Target, a glycosyltransferase family 9 protein from Flavobacteriaceae (possibly a single domain of it): MKVLVIQQKMIGDVLTSTVLFEVLRNHFPEAELHYLVNSHTIPVIENNPVIDKVIPFTNEVESSKSEFKALRESVKKEGYDVVIDAYAKISSAWIAKSSGAKYRISYKKWYTQFAYTHTFSRHTMSLTQAGLAIENRLMLL

Starting design, a 66-residue minibinder: MSREEKARKSTKSMEKEAEEMFERRIREFGEKYGFSEEDYKQIKEQMKDVIELLREVFQVLLFNLA

Predicted starting complex, target first:
Amino acid sequence: MKVLVIQQKMIGDVLTSTVLFEVLRNHFPEAELHYLVNSHTIPVIENNPVIDKVIPFTNEVESSKSEFKALRESVKKEGYDVVIDAYAKISSAWIAKSSGAKYRISYKKWYTQFAYTHTFSRHTMSLTQAGLAIENRLMLL
Amino acid sequence: MSREEKARKSTKSMEKEAEEMFERRIREFGEKYGFSEEDYKQIKEQMKDVIELLREVFQVLLFNLA
């Protein structure tokens, strides 16, 4: 089983979402687990042994249609069985859709629901203020 | 025990597992990067979002891969 997790929020969210990988590893020891994150958040996860591959979402991918298309083509070629989109924005929704994965799971939003096979209503809202404080400290590394 | 009841018990066990892992990992990162008390509090709030996501992912995978 090949799984992609997308988390393009701040460093705190990227860090806390690594627990998802640990639980998946314990219950699916044969799974290949990939993590798509914004490039500046990579330092908090780059040495985590439960993550088999890190896929950077770069500034070039964000600002260039051809770079974004190349990323989506690369994700499609990986052949993921499961995509877990913890970001749930238009760009991550298109990455998930382009993957062709049989199971694409995310939060329920009317403008991104086209991309997912399973959605759920979110009971909590994360505030970005806490992630900003941690992000400022980690940017000094 | 019904299939639904088994899934609820497995999900509850997974949630406890995830909370224990989170406490260990957050302590390790806090020591490595020097998290303040405020950082720990804020990270614990973010944990609730991760636990909710895990619950839904685990239910989908158990129903479709079991």

The site combined a helical stretch of the target, from Gly12 to His27, with strand residues such as Ile84, Ile105 and Phe120 and the loop around Arg122. The binder met it with two helices, the first lying mainly against the helical stretch and the second reaching across to the strands. All structures and binding outcomes described here were computed, not measured. Each variant was built on the best design so far, called the parent, and compared with it.

## Variant 1: F29Y+I43F

Binder Phe29 rested on target Leu15, and binder Ile43 on target Thr16 and Ile134. F29Y+I43F left predicted affinity about as it was, and the starting design remained the parent. Tyr29 kept the same partner, while Phe43 added target Leu15 to no evident benefit.

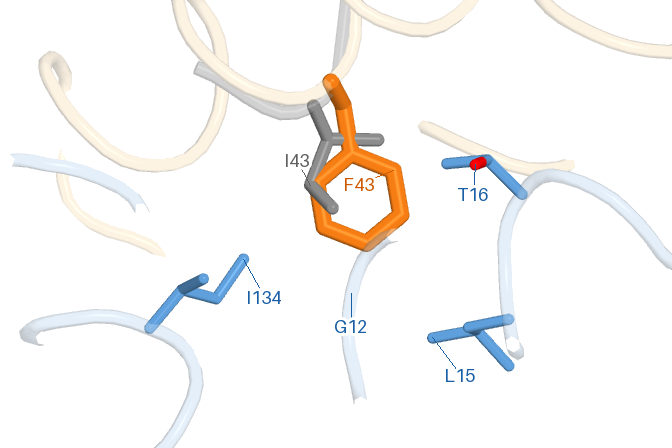
I43F beside target Gly12, Leu15, Thr16 and Ile134, with the old side chain in gray, the new one in orange and target residues in blue. These views use one predicted model apiece and draw its polar contacts as dashes; the text counts only contacts that most of the models share.

## Variant 2: M21I+L53F

Binder Met21 lay against target Val19 and Glu22, and binder Leu53 against target Ile84, Ala86 and Phe120. The pair stabilized the modelled complex, and this variant became the parent. Ile21 kept both contacts, and Phe53 also reached target Tyr107. A more rigid side chain at 21 or broader packing at 53 could have helped, but the two were not separated.

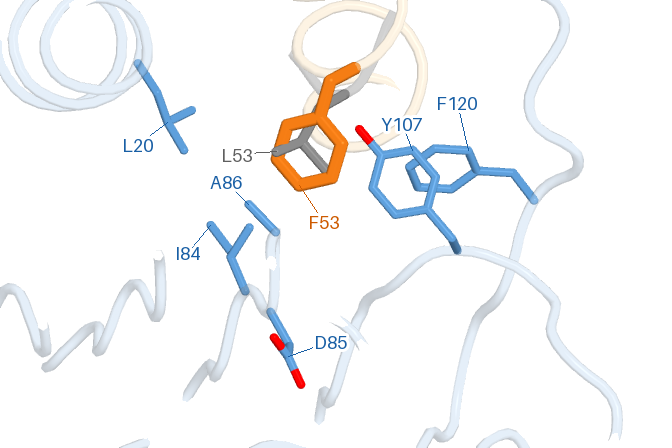
L53F among target Leu20, Ile84, Ala86, Tyr107 and Phe120.

## Variant 3: D49N+E52P

Binder Asp49 hydrogen-bonded to target Thr124, while binder Glu52 skimmed the target loop from Ser121 to Thr124. With D49N+E52P, the binder was expected to bind about as tightly, so the parent stayed. Asn49 only grazed target Met125 and Leu127, and Pro52 settled on target His123. This edge of the interface appeared forgiving, even of a proline within the binder's helix.

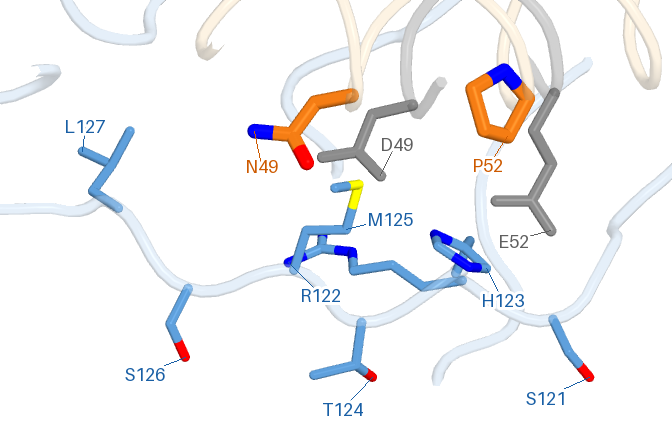
D49N+E52P along the target loop from Ser121 to Leu127.

## Variant 4: F53Y+N64Y

Binder Phe53 contacted target Ile84, Ala86, Tyr107 and Phe120, and binder Asn64 leaned on target Tyr103. F53Y+N64Y weakened predicted affinity and was dropped. Both tyrosines kept those contacts, and Tyr53 added hydrogen bonds to the target backbone at Asp85 and Ala86. These may not have repaid the cost of placing a hydroxyl in a largely nonpolar pocket, although Tyr64 could also have been responsible.

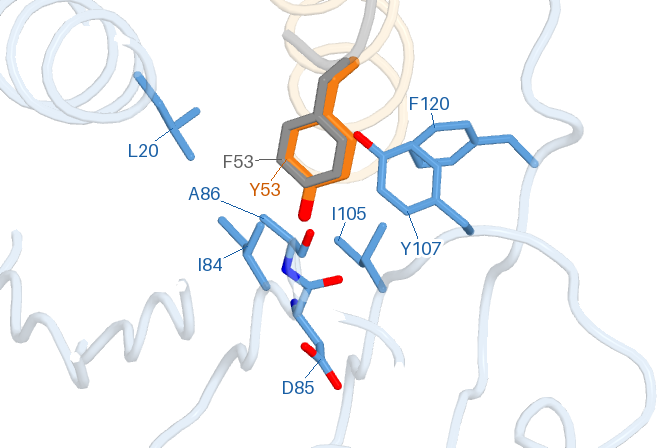
F53Y near target Ile84, Asp85, Ala86, Tyr107 and Phe120.

## Variant 5: A18E+R24K+V60R

On the binder, Ala18 brushed target Val19 and Val23, Arg24 formed a salt bridge with target Glu22, and Val60 sat on target Ile105 and His118. Together the substitutions greatly destabilized the modelled complex and were discarded. The variant could not be placed reliably on the target, so its contacts were unknown. Putting long, charged side chains at 18 and 60, both facing nonpolar residues, was a plausible cause.

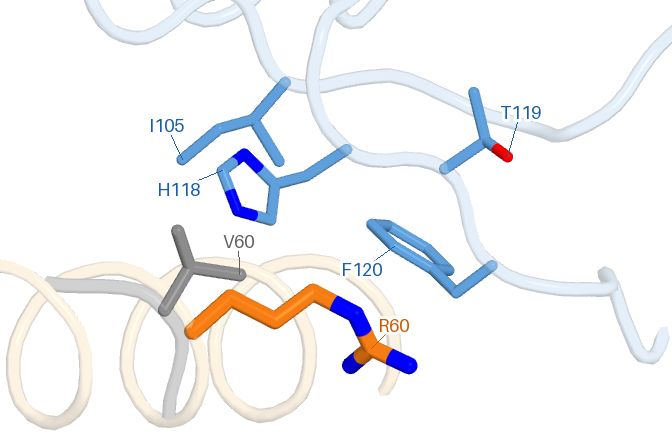
V60R with target Ile105, His118 and Phe120.

## Variant 6: L54Y

Binder Leu54 nestled against target Leu20 and Val23. With L54Y, the binder was expected to bind far less tightly, and the parent was retained. Tyr54 still touched target Leu20, but exchanged target Val23 for packing and a hydrogen bond with target Ser17. The ring probably fitted poorly in a space suited to leucine, and a new hydrogen bond did not compensate.

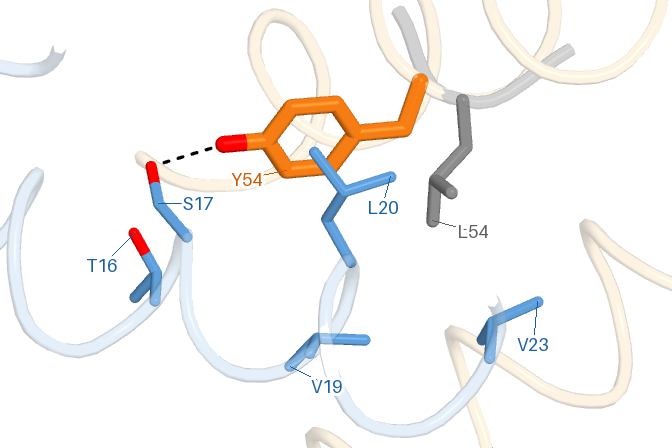
L54Y facing target Ser17, Leu20 and Val23.

## Variant 7: F29W

Binder Phe29 had one packing partner, target Leu15. F29W greatly improved predicted affinity and was carried forward. Trp29 spanned target Leu15 and Thr16, and binder Tyr33 now also packed on that leucine. The larger indole ring likely covered surface that phenylalanine had left open, whereas tyrosine in variant 1 had reached nothing new. As the only substitution, it could be credited with the gain.

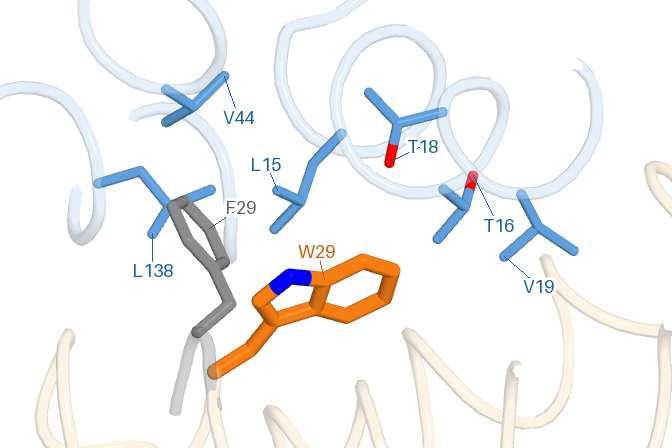
F29W over target Leu15, Thr16 and Val19.

## Variant 8: F53L+F63M

Binder Phe53 touched target Leu20, Ile84, Asp85, Ala86, Tyr107 and Phe120, whereas binder Phe63 had no lasting target contact. F53L+F63M stabilized the modelled complex and gave the next parent. The restored Leu53 kept only target Leu20, Ile84 and Phe120, and Met63 stayed off the interface, so the contacts did not explain the gain. Position 53 had now changed in both directions in improved variants, each time with another substitution, so neither residue was shown to be superior.

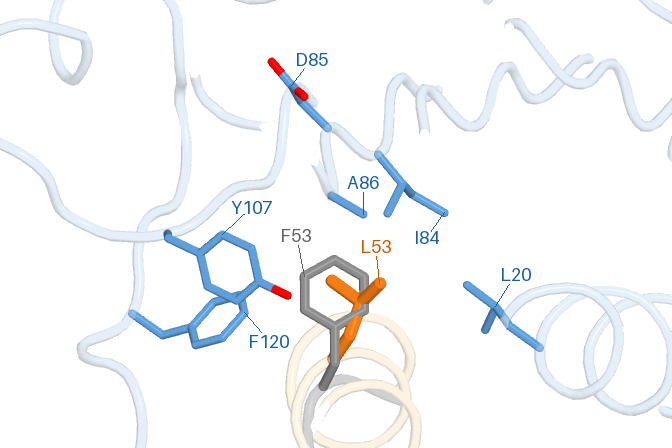
F53L among target Leu20, Ile84, Ala86, Tyr107 and Phe120.

## Variant 9: K9A+I43L+V50I

Binder Lys9 made no stable contact, binder Ile43 met target Gly12 and Thr16, and binder Val50 met target Thr16 and Ser17. With these substitutions, the binder was expected to bind less tightly, and none was kept. Ala9 remained out of contact, Leu43 added target Ile134, and Ile50 kept the same partners. Binder Leu53 lost target Leu20, perhaps because the extra bulk at nearby position 50 nudged the helix.

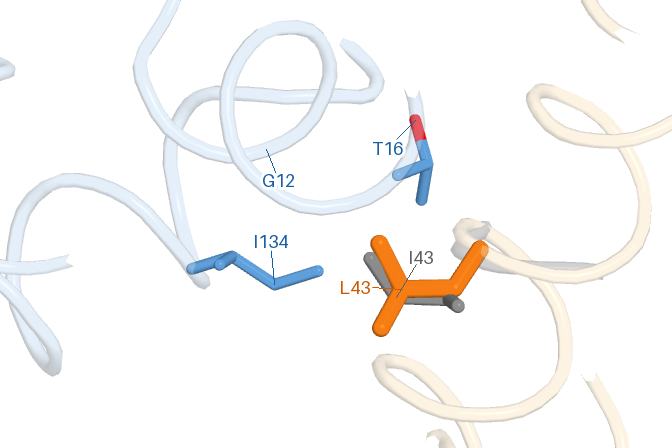
I43L near target Gly12, Thr16 and Ile134, with the old binder overlaid on the new pose.

## Variant 10: K12A+K41E+Q46D

Binder Lys12 and Lys41 lay outside the interface, while binder Gln46 packed against target Gly12 and Asp13 and hydrogen-bonded to the latter. The combination weakened predicted affinity, leaving the parent in place. Ala12 and Glu41 made no lasting contacts. Asp46 touched target Thr16 but lost the hydrogen bond and brought its negative charge close to target Asp13, making repulsion the likeliest explanation.

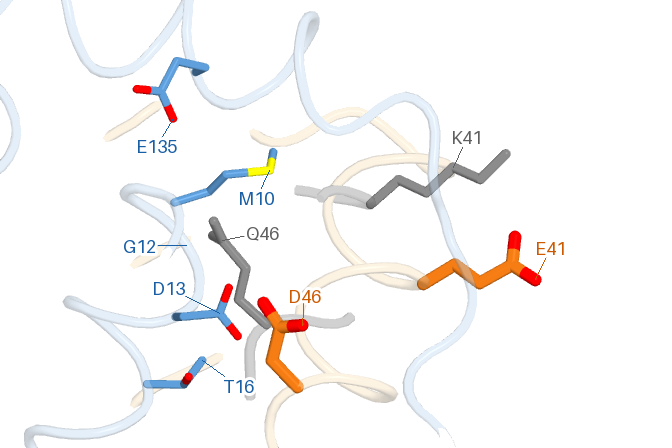
Q46D and K41E, shown with target Gly12, Asp13, Thr16 and Glu135.

## Variant 11: F35M+L54P

Binder Phe35, in the loop between the helices, just grazed target Leu15, and binder Leu54 packed on target Leu20 and Val23. F35M+L54P severely destabilized the modelled complex and was set aside. Met35 only brushed target Arg137, and Pro54 held target Leu20 alone. Proline may have distorted the helix, and like tyrosine before it, it gave up target Val23, suggesting that this position needed a close fit.

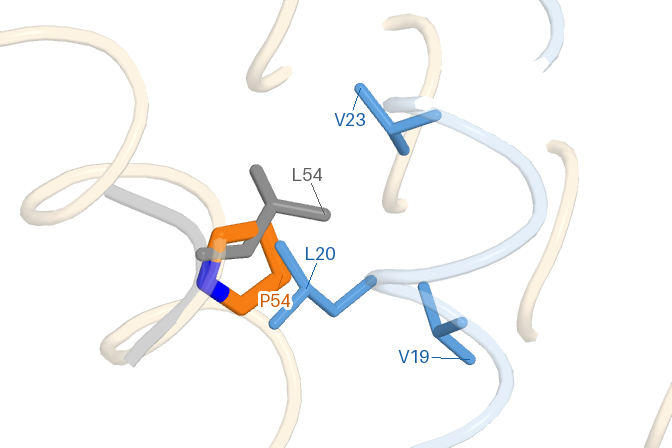
L54P opposite target Val19, Leu20 and Val23.

## Variant 12: Q46D

Here binder Gln46, which contacted target Gly12 and hydrogen-bonded to target Asp13, was changed alone. With Q46D, the binder was expected to bind less tightly, so glutamine stayed. The aspartate again touched target Thr16 and sat near target Asp13. Trading a hydrogen bond for a pair of like charges thus appeared sufficient to explain the loss in variant 10.

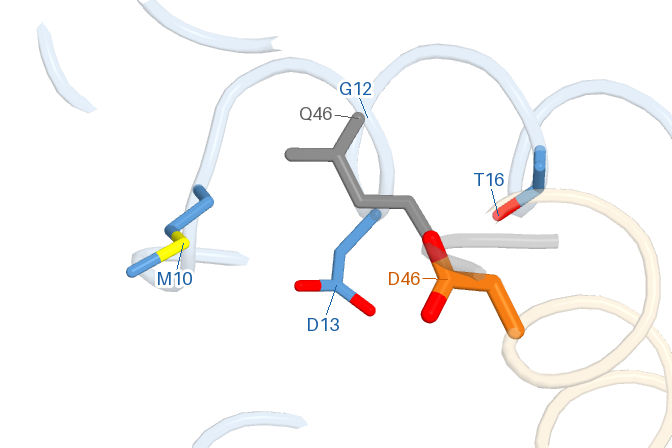
Q46D beside target Gly12, Asp13 and Thr16.

## Variant 13: R24I+K32Q+Q59F

In this parent, binder Arg24, Lys32 and Gln59 all lacked persistent contact with the target. R24I+K32Q+Q59F improved predicted affinity, and the variant became the parent. None of the replacements engaged the target either, so the contacts offered no explanation. An effect on the binder's own fold or charge was conceivable.

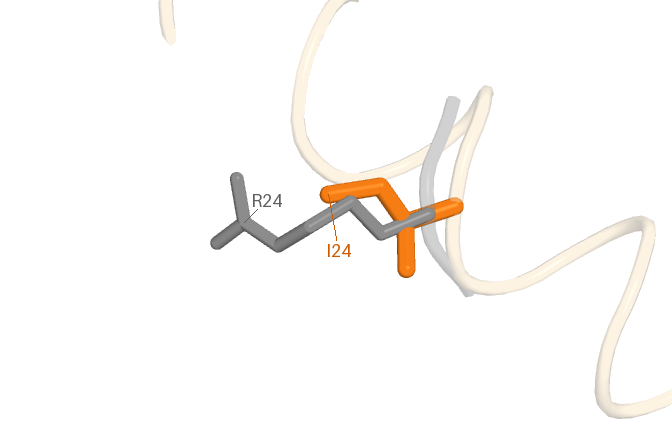
R24I, with no target residue near enough to be drawn.

## Variant 14: E19Y+I43T

Binder Glu19 was away from the interface, and binder Ile43 rested on target Gly12 and Thr16. E19Y+I43T left the modelled complex essentially unchanged in stability and was not adopted. Tyr19 found no partner, and Thr43 made only glancing contact with target Thr16 and Ile134. Close packing at 43 seemed to matter little.

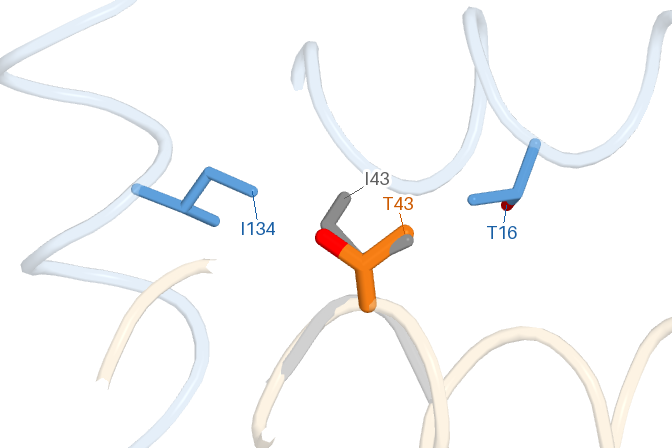
I43T near target Thr16 and Ile134, with the old binder superimposed on the new pose.

## Variant 15: E23A+I43L

Binder Glu23 had no regular partner on the target, while binder Ile43 touched target Gly12 and Thr16. With E23A+I43L, the binder was expected to bind about as tightly, and the parent stood. Ala23 stayed clear, and Leu43 again added target Ile134. Its tolerance here hinted that V50I or K9A lay behind the loss in variant 9.

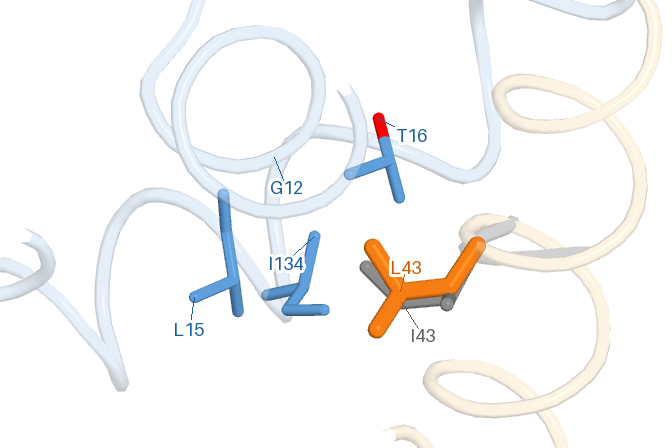
I43L with target Gly12, Leu15, Thr16 and Ile134, the old binder overlaid on the new pose.

## Variant 16: E19K+F58A+L65G

Binder Glu19 made no contact, binder Phe58 covered target Val23, Leu24, His27 and Phe28, and binder Leu65 touched target Tyr103. The three substitutions left predicted affinity roughly as it was and were not carried forward. None of the new residues held on to the target, though binder Met14 picked up target Val23. Despite its broad footprint, Phe58 apparently contributed little.

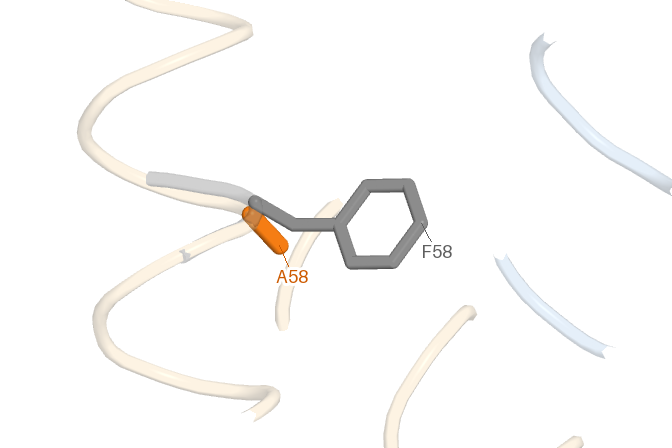
F58A, with the old binder superimposed on the new pose and no target residue close enough to show.

## Variant 17: E17N+K48R

Binder Glu17 packed on target Val23 and hydrogen-bonded to target Asn26 and His27, whereas binder Lys48 had no stable contact. E17N+K48R destabilized the modelled complex, so the parent was kept. Asn17 scarcely reached those three residues, and Arg48 remained unengaged. The shorter side chain at 17, unable to sustain the hydrogen bonds, was the more probable cause.

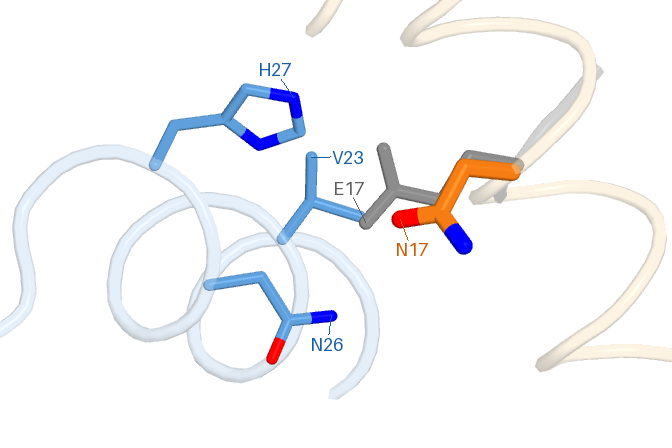
E17N facing target Val23, Asn26 and His27.

## Variant 18: E23A+R55K+F58A

Binder Glu23 was off the interface, binder Arg55 brushed target His123, and binder Phe58 lay across target Val23, Leu24, His27 and Phe28. With these substitutions, the binder was expected to bind about as tightly, and the parent was unchanged. None of the replacements made lasting contact. Binder Met14 again gained target Val23, possibly offsetting part of the missing ring.

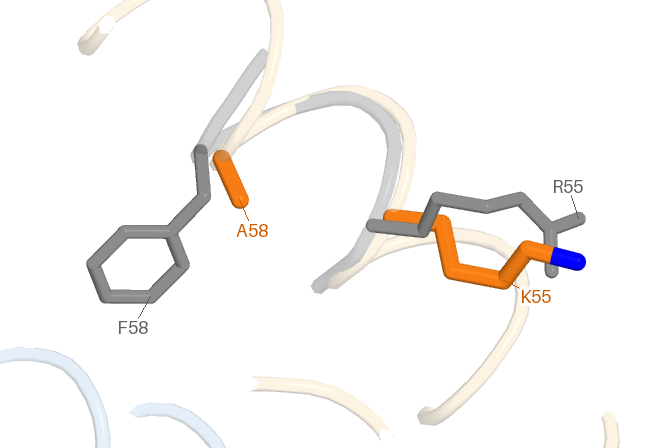
F58A and R55K, with the old binder overlaid on the new pose and no target residue within drawing range.

## The resulting design and its site

The best design was variant 13, which carried M21I+R24I+F29W+K32Q+Q59F+F63M relative to the start. It was predicted to bind far better than the starting design, with a confidently modelled interface.

Final sequence: MSREEKARKSTKSMEKEAEEIFEIRIREWGEQYGFSEEDYKQIKEQMKDVIELLREVFFVLLMNLA

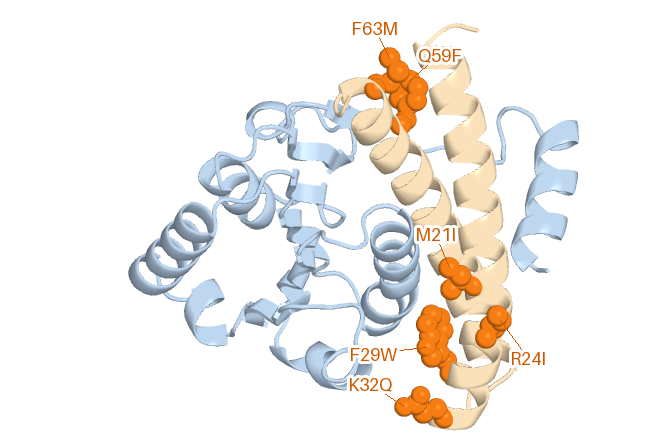
The final complex, with the target in pale blue, the binder in pale orange and side chains that differ from the start as orange spheres.

The predictions favored a well-fitted hydrophobic core. The clearest preferences in the binder were tryptophan at 29, covering target Leu15 and Thr16, and leucine at 54, against target Leu20 and Val23. Binder Ile21, Val50, Leu53, Val57, Val60 and Leu61 supplied further nonpolar packing, although their individual contributions were not isolated.

Around that core, the predictions favored polar side chains with enough reach to form hydrogen bonds: glutamine at binder position 46 for target Asp13 and, less certainly, glutamate at 17 for target Asn26 and His27. Binder positions 43, 49, 52 and 58 appeared tolerant of change.

They argued against aspartate at binder position 46 and tyrosine or proline at 54. On evidence from combined substitutions only, they also discouraged charges at 18 and 60, tyrosine at 53 and extra bulk at 50.